# Substitutions in a minibinder against a bacterial DUF1330 protein

This site on a bacterial DUF1330 domain-containing protein mixes acidic, amide and hydrocarbon side chains across helix, strand and loop. A binder must fit that uneven surface while compensating for the water it strips from polar groups. All structures here are predicted, and every stated effect on binding rests on a computed interface score rather than a measurement.

Target sequence: MTAYLIVNYDVDNPELYGEYQQGAGPALKIGTDCKLLVLDGDSTQVEGEGAGKQTVVLEFESMEKAKEIYESGEYQAVVGKRHDATSKHFAVLVNGFG

Starting minibinder, 84 residues: SFSEETRKEIAELARRYFKSPEDFEAFVKALEGFSPILLAIILKYLRILREKGYTAFAKALKAQRYSFYGAKKLIEEILSQLNQ

Here is the predicted structure of the unmutated complex.
């Protein structure tokens, strides 16, 4: 069953975020083990409060694969840069409907 | 691989905007240092340029500056080739 990693945040330190982006591509196996479906730096909040401007959606073949990649040593080595560079963030792994 | 295929498509789309073969070769070589996320960003904006033109491309770049930070230098090189 398809799974998705959905993240949303504001980018406060663009240089540090760029360093994260350089490391995260290989660590997340984008292009081989997941697809980059959404990369939107000007997200629109339509309800509530607290949404950031940056949204990323990655598609994985399964929740097991998504957890393996997220928990990998390679990704965990760079994720701290994202946490330090952003605010208002959340990250969720979700099951696809199909 | 995704990165090799993406770099190839970026090069194909970008070639028409470079007047100097030397400048184009430097641009293509610089792509080798970019992660898959940054390559996807560059490709997205080159497709906007091809499909919707300069005004849409420039507007999209201005609106999306956080998404470009790691690829900013190469995107600015494309803009400099267009702004003659």
């Amino acid at each position: 069953m398809t799974a998705y990693l959905i993240v949303n945040y504001d980018v406060d330190n663009p240089e540090l975020y760029g360093e994260y982006q350089q490391g995260a591509g290989p660590a997340l196996k984008i292009g081989t083990d997941c697809k980059l479906l959404v990369l939107d730096g000007d997200s629109t909040q339509v309800e509530g409060e607290g949404a950031g401007k940056q949204t990323v959606v990655l598609e994985f073949e399964s929740m097991e694969k998504a957890k393996e990649i997220y928990e990998s040593g390679e990704y965990q080595a760079v994720v701290g840069k994202r946490h330090d560079a952003t605010s208002k963030h959340f990250a969720v792994l979700v099951n696809g409907f199909g | 691989s995704f990165s090799e295929e993406t770099r190839k498509e970026i090069a194909e789309l970008a070639r028409r905007y470079f007047k100097s073969p030397e400048d184009f070769e430097a641009f293509v070589k610089a792509l080798e240092g970019f992660s898959p996320i940054l390559l996807a960003i560059i490709l997205k904006y080159l497709r906007i340029l091809r499909e919707k033109g300069y005004t849409a491309f420039a507007k999209a770049l201005k609106a999306q500056r956080y998404s470009f930070y790691g690829a900013k230098k190469l995107i600015e090189e494309i803009l400099s080739q267009l702004n003659q």

Each candidate is made from, and compared with, the best design so far, called the baseline. Substitutions always refer to the binder.

## 1. p.Gly70Ser

This substitution gives a loop glycine a small hydroxyl side chain. The starting design has no reliable placement on the target, so the glycine's contacts are unknown. The candidate comes out behind in the prediction. Its placement is also uncertain, and contacts cannot explain the loss.

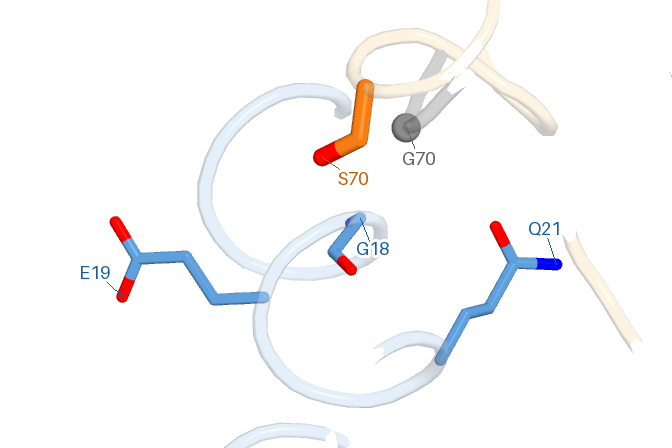
The p.Gly70Ser site, with the old residue in gray, the new side chain in orange, and target Gly18, Glu19 and Gln21 in blue. Dashes in these pictures mark polar contacts in a single prediction; the discussion ignores those that don't recur across predictions.

## 2. p.Ile37His

An imidazole replaces the branched hydrocarbon of Ile37 in binder helix 3, again with no contacts to assign beforehand. The change is predicted to be deleterious. The complex remains unresolved, so a preference for hydrocarbon here is only a tentative reading.

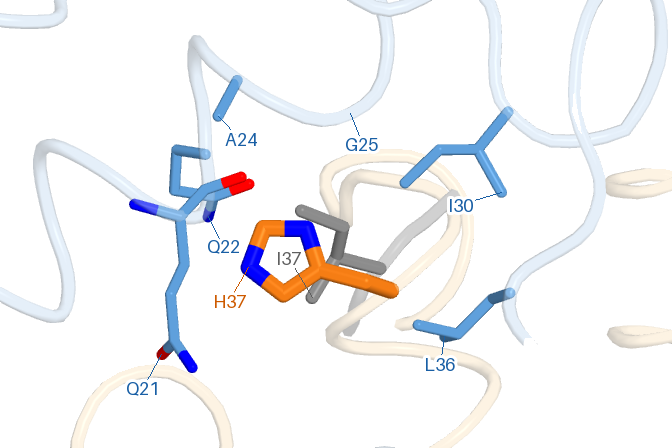
The p.Ile37His site with target Gln21, Gln22, Ala24, Gly25, Ile30 and Leu36.

## 3. p.Phe2Met + p.Phe34Leu + p.Ile41Val

Three hydrophobic binder residues, none with established contacts, become smaller: Phe2 in helix 1, Phe34 in a loop and Ile41 in helix 3. The candidate is superior by the score and becomes the baseline.

The binder now adopts a well-defined position. Its Met2 rests against target Gly31, while Leu34 and Val41 graze target Gln22 and Leu39, respectively. Reduced bulk may let the binder seat properly, but no single substitution can take the credit.

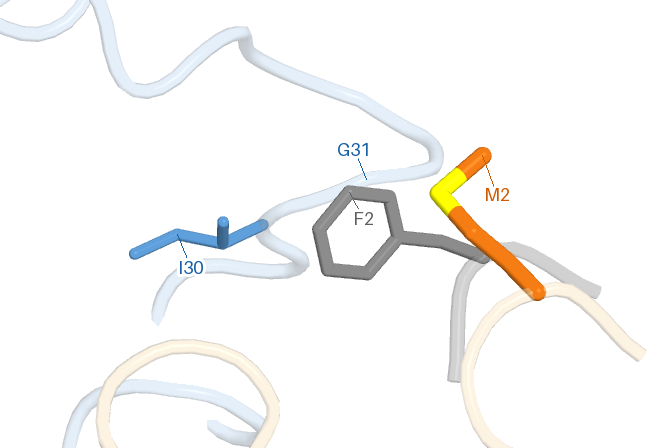
The p.Phe2Met site with target Ile30 and Gly31.

## 4. p.Ala63Ile

Binder Ala63, in helix 4, lightly contacts target Gly41 and Asp42. Enlarging it to isoleucine is predicted to be neutral, and alanine stays. Ile63 lies against target Asp42, but hydrocarbon probably gains little beside a carboxylate.

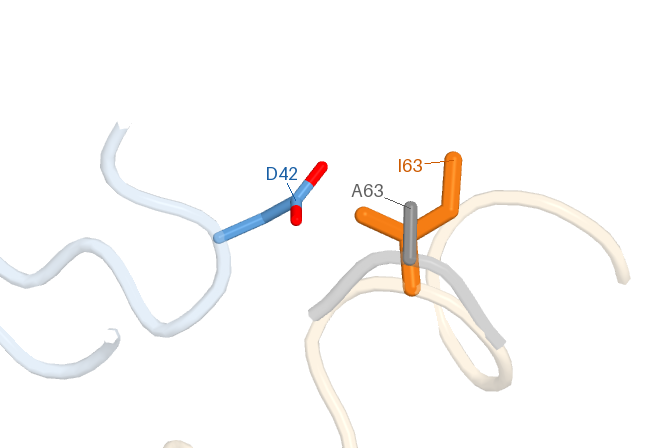
The p.Ala63Ile site with target Asp42.

## 5. p.Ile37Glu

In the baseline, binder Ile37 nestles among target Gln21, Ala24, Gly25 and Ile30. With glutamate in its place, the candidate comes out far behind in the prediction. No dependable binding geometry remains. The likely cause is the cost of burying a charge in a largely nonpolar patch with no countercharge.

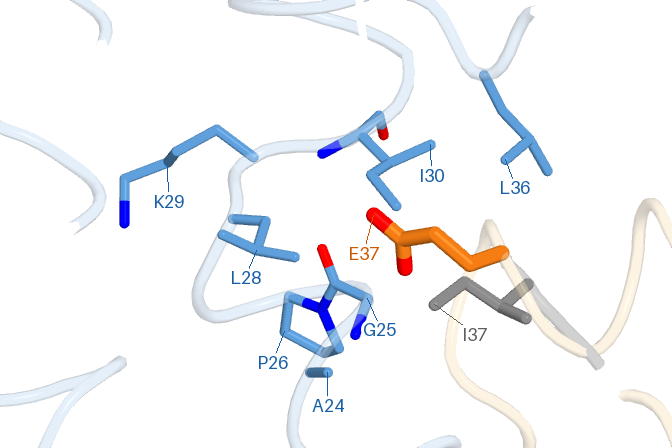
The p.Ile37Glu variant laid onto the baseline pose, near target residues including Ala24, Gly25, Ile30 and Leu36.

## 6. p.Met2Ser

Serine shortens binder Met2, which lies against target Gly31. The two designs are about level by the score, and methionine is retained. Ser2 makes no persistent target contact, suggesting that the methionine contact contributes little.

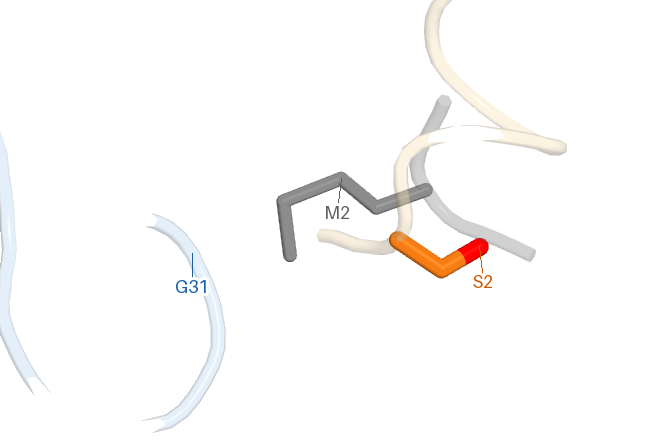
The p.Met2Ser site with target Gly31.

## 7. p.Ala63Val

Valine adds a branch to binder Ala63, at the fringe of target Gly41 and Asp42. The predicted effect is neutral, leaving the baseline unchanged. Val63 meets target Asp42, and binder Lys44 gains a hydrogen bond to the backbone of target Leu39. As with isoleucine, added contact brings no clear advantage, perhaps because the acidic loop is a poor partner for hydrocarbon.

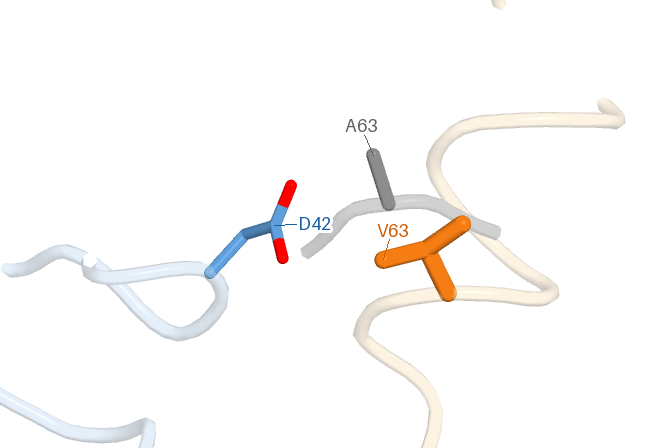
The p.Ala63Val site with target Asp42.

## 8. p.Ser67His

Histidine replaces binder Ser67, a loop residue in glancing contact with target Gln21, Leu39, Gly41 and Gln54. The candidate comes out roughly even in the prediction and is not adopted. His67 leans on target Gln54, and its backbone hydrogen-bonds to target Gln21. Binder Tyr66, however, loses contact with target Val11, so gains and losses may cancel.

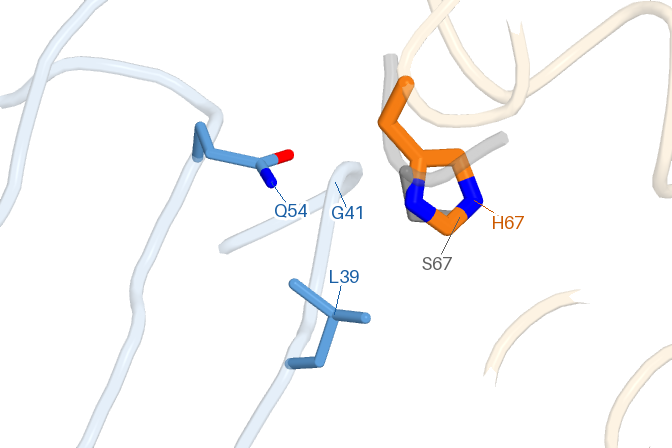
The p.Ser67His site with target Leu39, Gly41 and Gln54.

## 9. p.Tyr69Arg

Binder Tyr69, a loop residue lying against target Pro14, becomes arginine. This is predicted to be strongly deleterious. The binder can no longer be placed reliably. Aromatic faces pair well with proline rings, and a flexible, charged side chain probably cannot reproduce that fit, even with target Glu15 nearby.

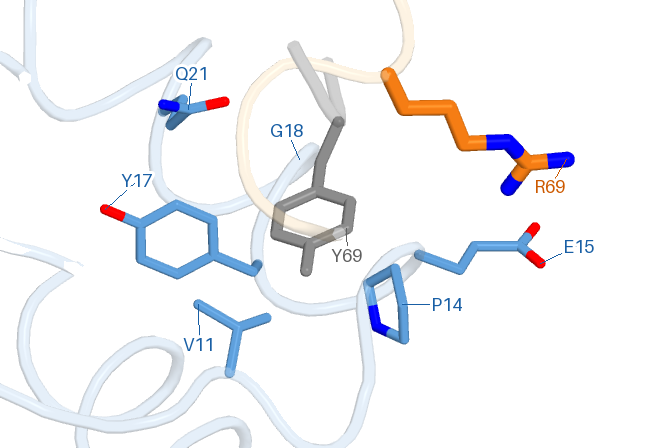
The p.Tyr69Arg site with target Val11, Pro14, Glu15, Tyr17, Gly18 and Gln21.

## 10. p.Gly70His

The backbone of binder Gly70 hydrogen-bonds to target Gln21 in the baseline. The histidine variant is inferior by the score, and its position on the target is uncertain. Since serine also falls behind, the loop may need glycine's conformational freedom or lack room for a side chain.

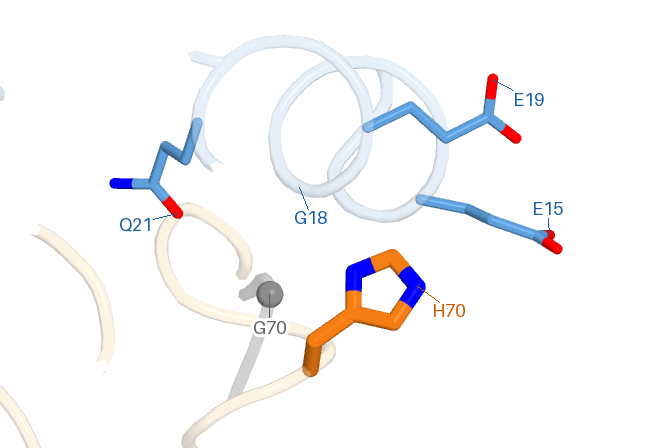
The p.Gly70His site with target Glu15, Gly18, Glu19 and Gln21.

## 11. p.Ile37Ala

Alanine trims binder Ile37 to a methyl group where it meets target Gln21, Ala24, Gly25 and Ile30. The prediction puts this candidate far behind, without a settled binding geometry. Nonpolar character alone appears insufficient. Taken with histidine and glutamate, the result suggests a need for enough hydrocarbon to fill the space over the target's small alanine and glycine.

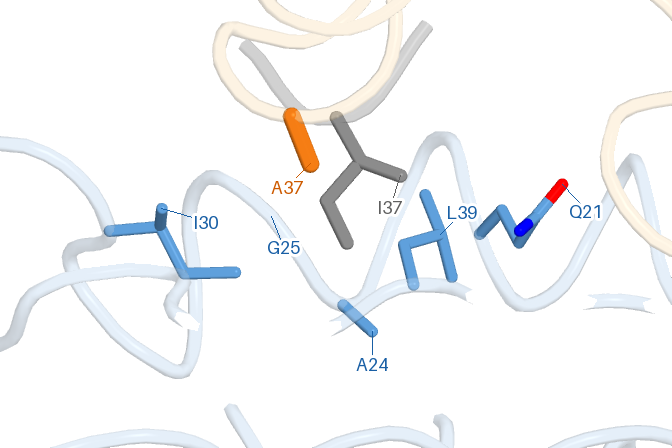
The p.Ile37Ala site with target Gln21, Ala24, Gly25, Ile30 and Leu39.

## 12. p.Ser35Arg + p.Lys44Leu + p.Tyr66Leu

Binder Ser35 hydrogen-bonds to the backbone of target Gln21, bonds through its own backbone to target Gln22, and sits against target Gln22 and Pro26. Binder Lys44 skims target Leu39, and binder Tyr66 contacts target Val11 and Lys53. Replacing the serine with arginine and the others with leucine is predicted to be deleterious.

The new contacts cannot be assigned with confidence. Arginine is unlikely to mimic serine's short-range hydrogen bond, but either leucine could also be responsible.

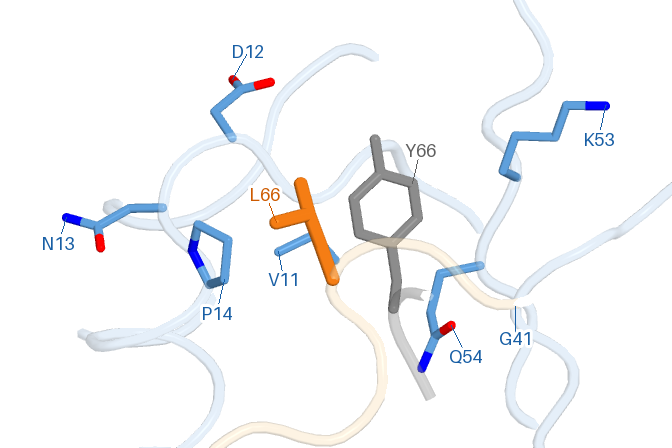
The p.Tyr66Leu site, with the variant laid onto the baseline pose, near target residues including Val11, Pro14, Lys53 and Gln54.

## 13. p.Gln64Arg

Binder Gln64, in a loop, hydrogen-bonds to target Asp40 and to the backbone of target Gly41, against which it also rests. With arginine here, the candidate comes out far ahead in the prediction and becomes the baseline.

Arg64 itself only brushes target Gly41. Its neighbor Arg65, however, gains a salt bridge with target Asp40 and a backbone-to-backbone hydrogen bond with target Gly41. Binder Ser67 now meets target Tyr17, while binder Ser35 and Tyr66 lose their packing with target Pro26 and Val11, respectively. The benefit appears indirect: removing glutamine may free the target's carboxylate and backbone for a better partner as the loop rearranges.

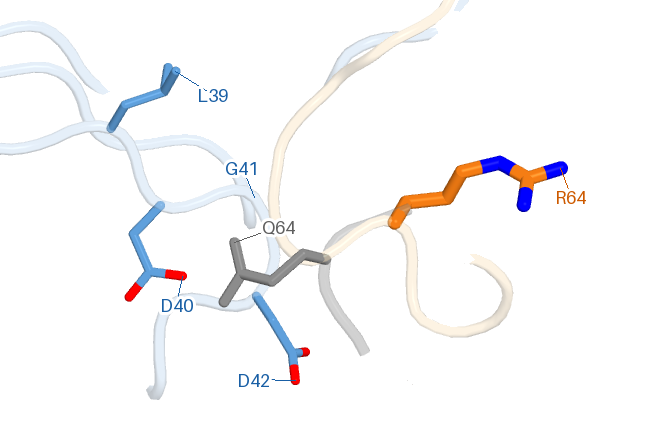
The p.Gln64Arg site with target Leu39, Asp40, Gly41 and Asp42.

## 14. p.Ala40Leu

Leucine extends Ala40 of binder helix 3, which only just reaches Leu36 on a target strand. The substitution is predicted to be beneficial and is carried forward. Leu40 makes fuller contact with target Leu36, and the backbone of binder Ser67 gains a hydrogen bond to target Gln21. The longer side chain probably closes a hydrophobic gap. Unlike at binder position 63, the added hydrocarbon meets a nonpolar partner.

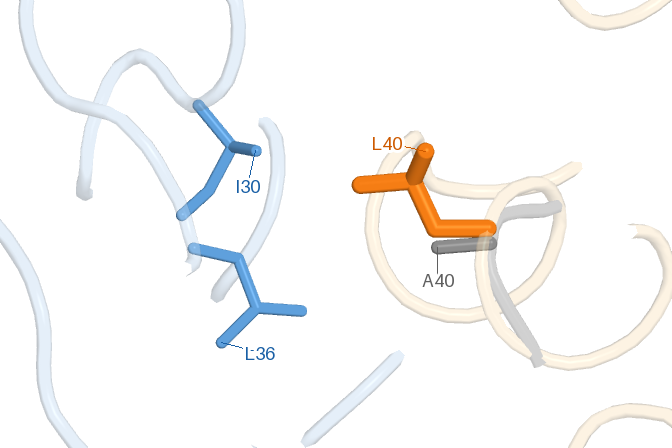
The p.Ala40Leu site with target Ile30 and Leu36.

## 15. p.Leu40Phe + p.Arg65Val + p.Ser67Thr

Phenylalanine replaces binder Leu40, which contacts target Leu36. Valine replaces binder Arg65, the partner of target Asp40 and Gly41, and threonine replaces binder Ser67, which engages target Tyr17 and Gln21. By the score, the combination is markedly inferior.

Phe40 still contacts target Leu36, but Val65 has no lasting target contact and Thr67 shifts to target Gln54. Loss of the salt bridge and backbone hydrogen bonds is a plausible cause, although the three effects are not separated.

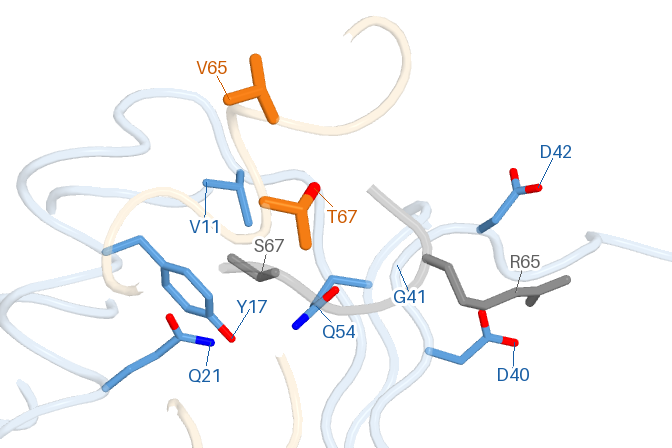
The p.Arg65Val + p.Ser67Thr sites with target Val11, Tyr17, Gln21, Asp40, Gly41, Asp42 and Gln54.

## 16. p.Met2Phe

Binder Met2, now lying against target Ile30 and Gly31, reverts to phenylalanine. The change is predicted to be neutral, and methionine stays. Phe2 keeps only the contact with target Gly31. This tolerance hints that candidate 3 owes its gain to binder position 34, 41 or both, though the surrounding sequence now differs.

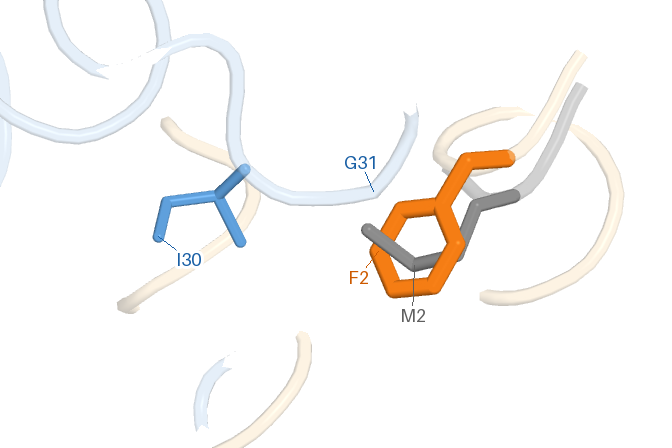
The p.Met2Phe site with target Ile30 and Gly31.

## The final design and what the predictions favor

Candidate 14 is the best of the series and comes out far ahead of the start in the prediction, with a confidently modelled interface. It carries p.Phe2Met + p.Phe34Leu + p.Ala40Leu + p.Ile41Val + p.Gln64Arg.

Final sequence: SMSEETRKEIAELARRYFKSPEDFEAFVKALEGLSPILLLVILKYLRILREKGYTAFAKALKARRYSFYGAKKLIEEILSQLNQ

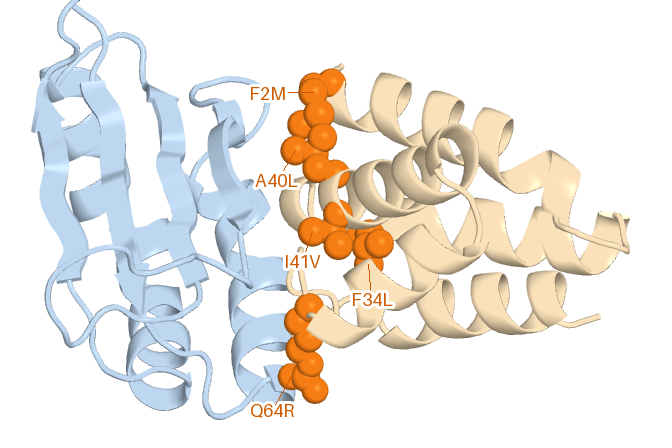
The final complex, with the target in pale blue, the binder in pale orange and side chains that differ from the start as orange spheres.

The predictions favor an aliphatic face on binder helix 3. Its Ile37 covers target Gln21, Ala24, Gly25 and Ile30, and its Leu40 reaches target Leu36. Binder Pro36 lies over target Gly25, Pro26 and Ile30, and binder Leu38 against target Gln21 and Gln22. Small residues beside this face supply hydrogen bonds: binder Gly33 and Ser35 engage target Gln22 through their backbones, and the serine also bonds to the backbone of target Gln21.

In the binder loop after helix 4, the predictions favor a positive Arg65 paired with target Asp40, with arginine rather than glutamine before it. The loop also sets a compact Ser67 against target Tyr17 and Gln21, an aromatic Tyr66 against target Leu39, and an aromatic Tyr69 against target Pro14 and Glu15.

They argue against a polar, charged or very small residue at binder position 37, arginine at 69, and adding a side chain at 70. The combined changes that remove binder Ser35 or Arg65 are also disfavored, while smaller hydrophobic residues at 34 and 41 are supported only as part of a group. Binder positions 2 and 63 tolerate the alternatives tried, but extra contact there brings no predicted gain.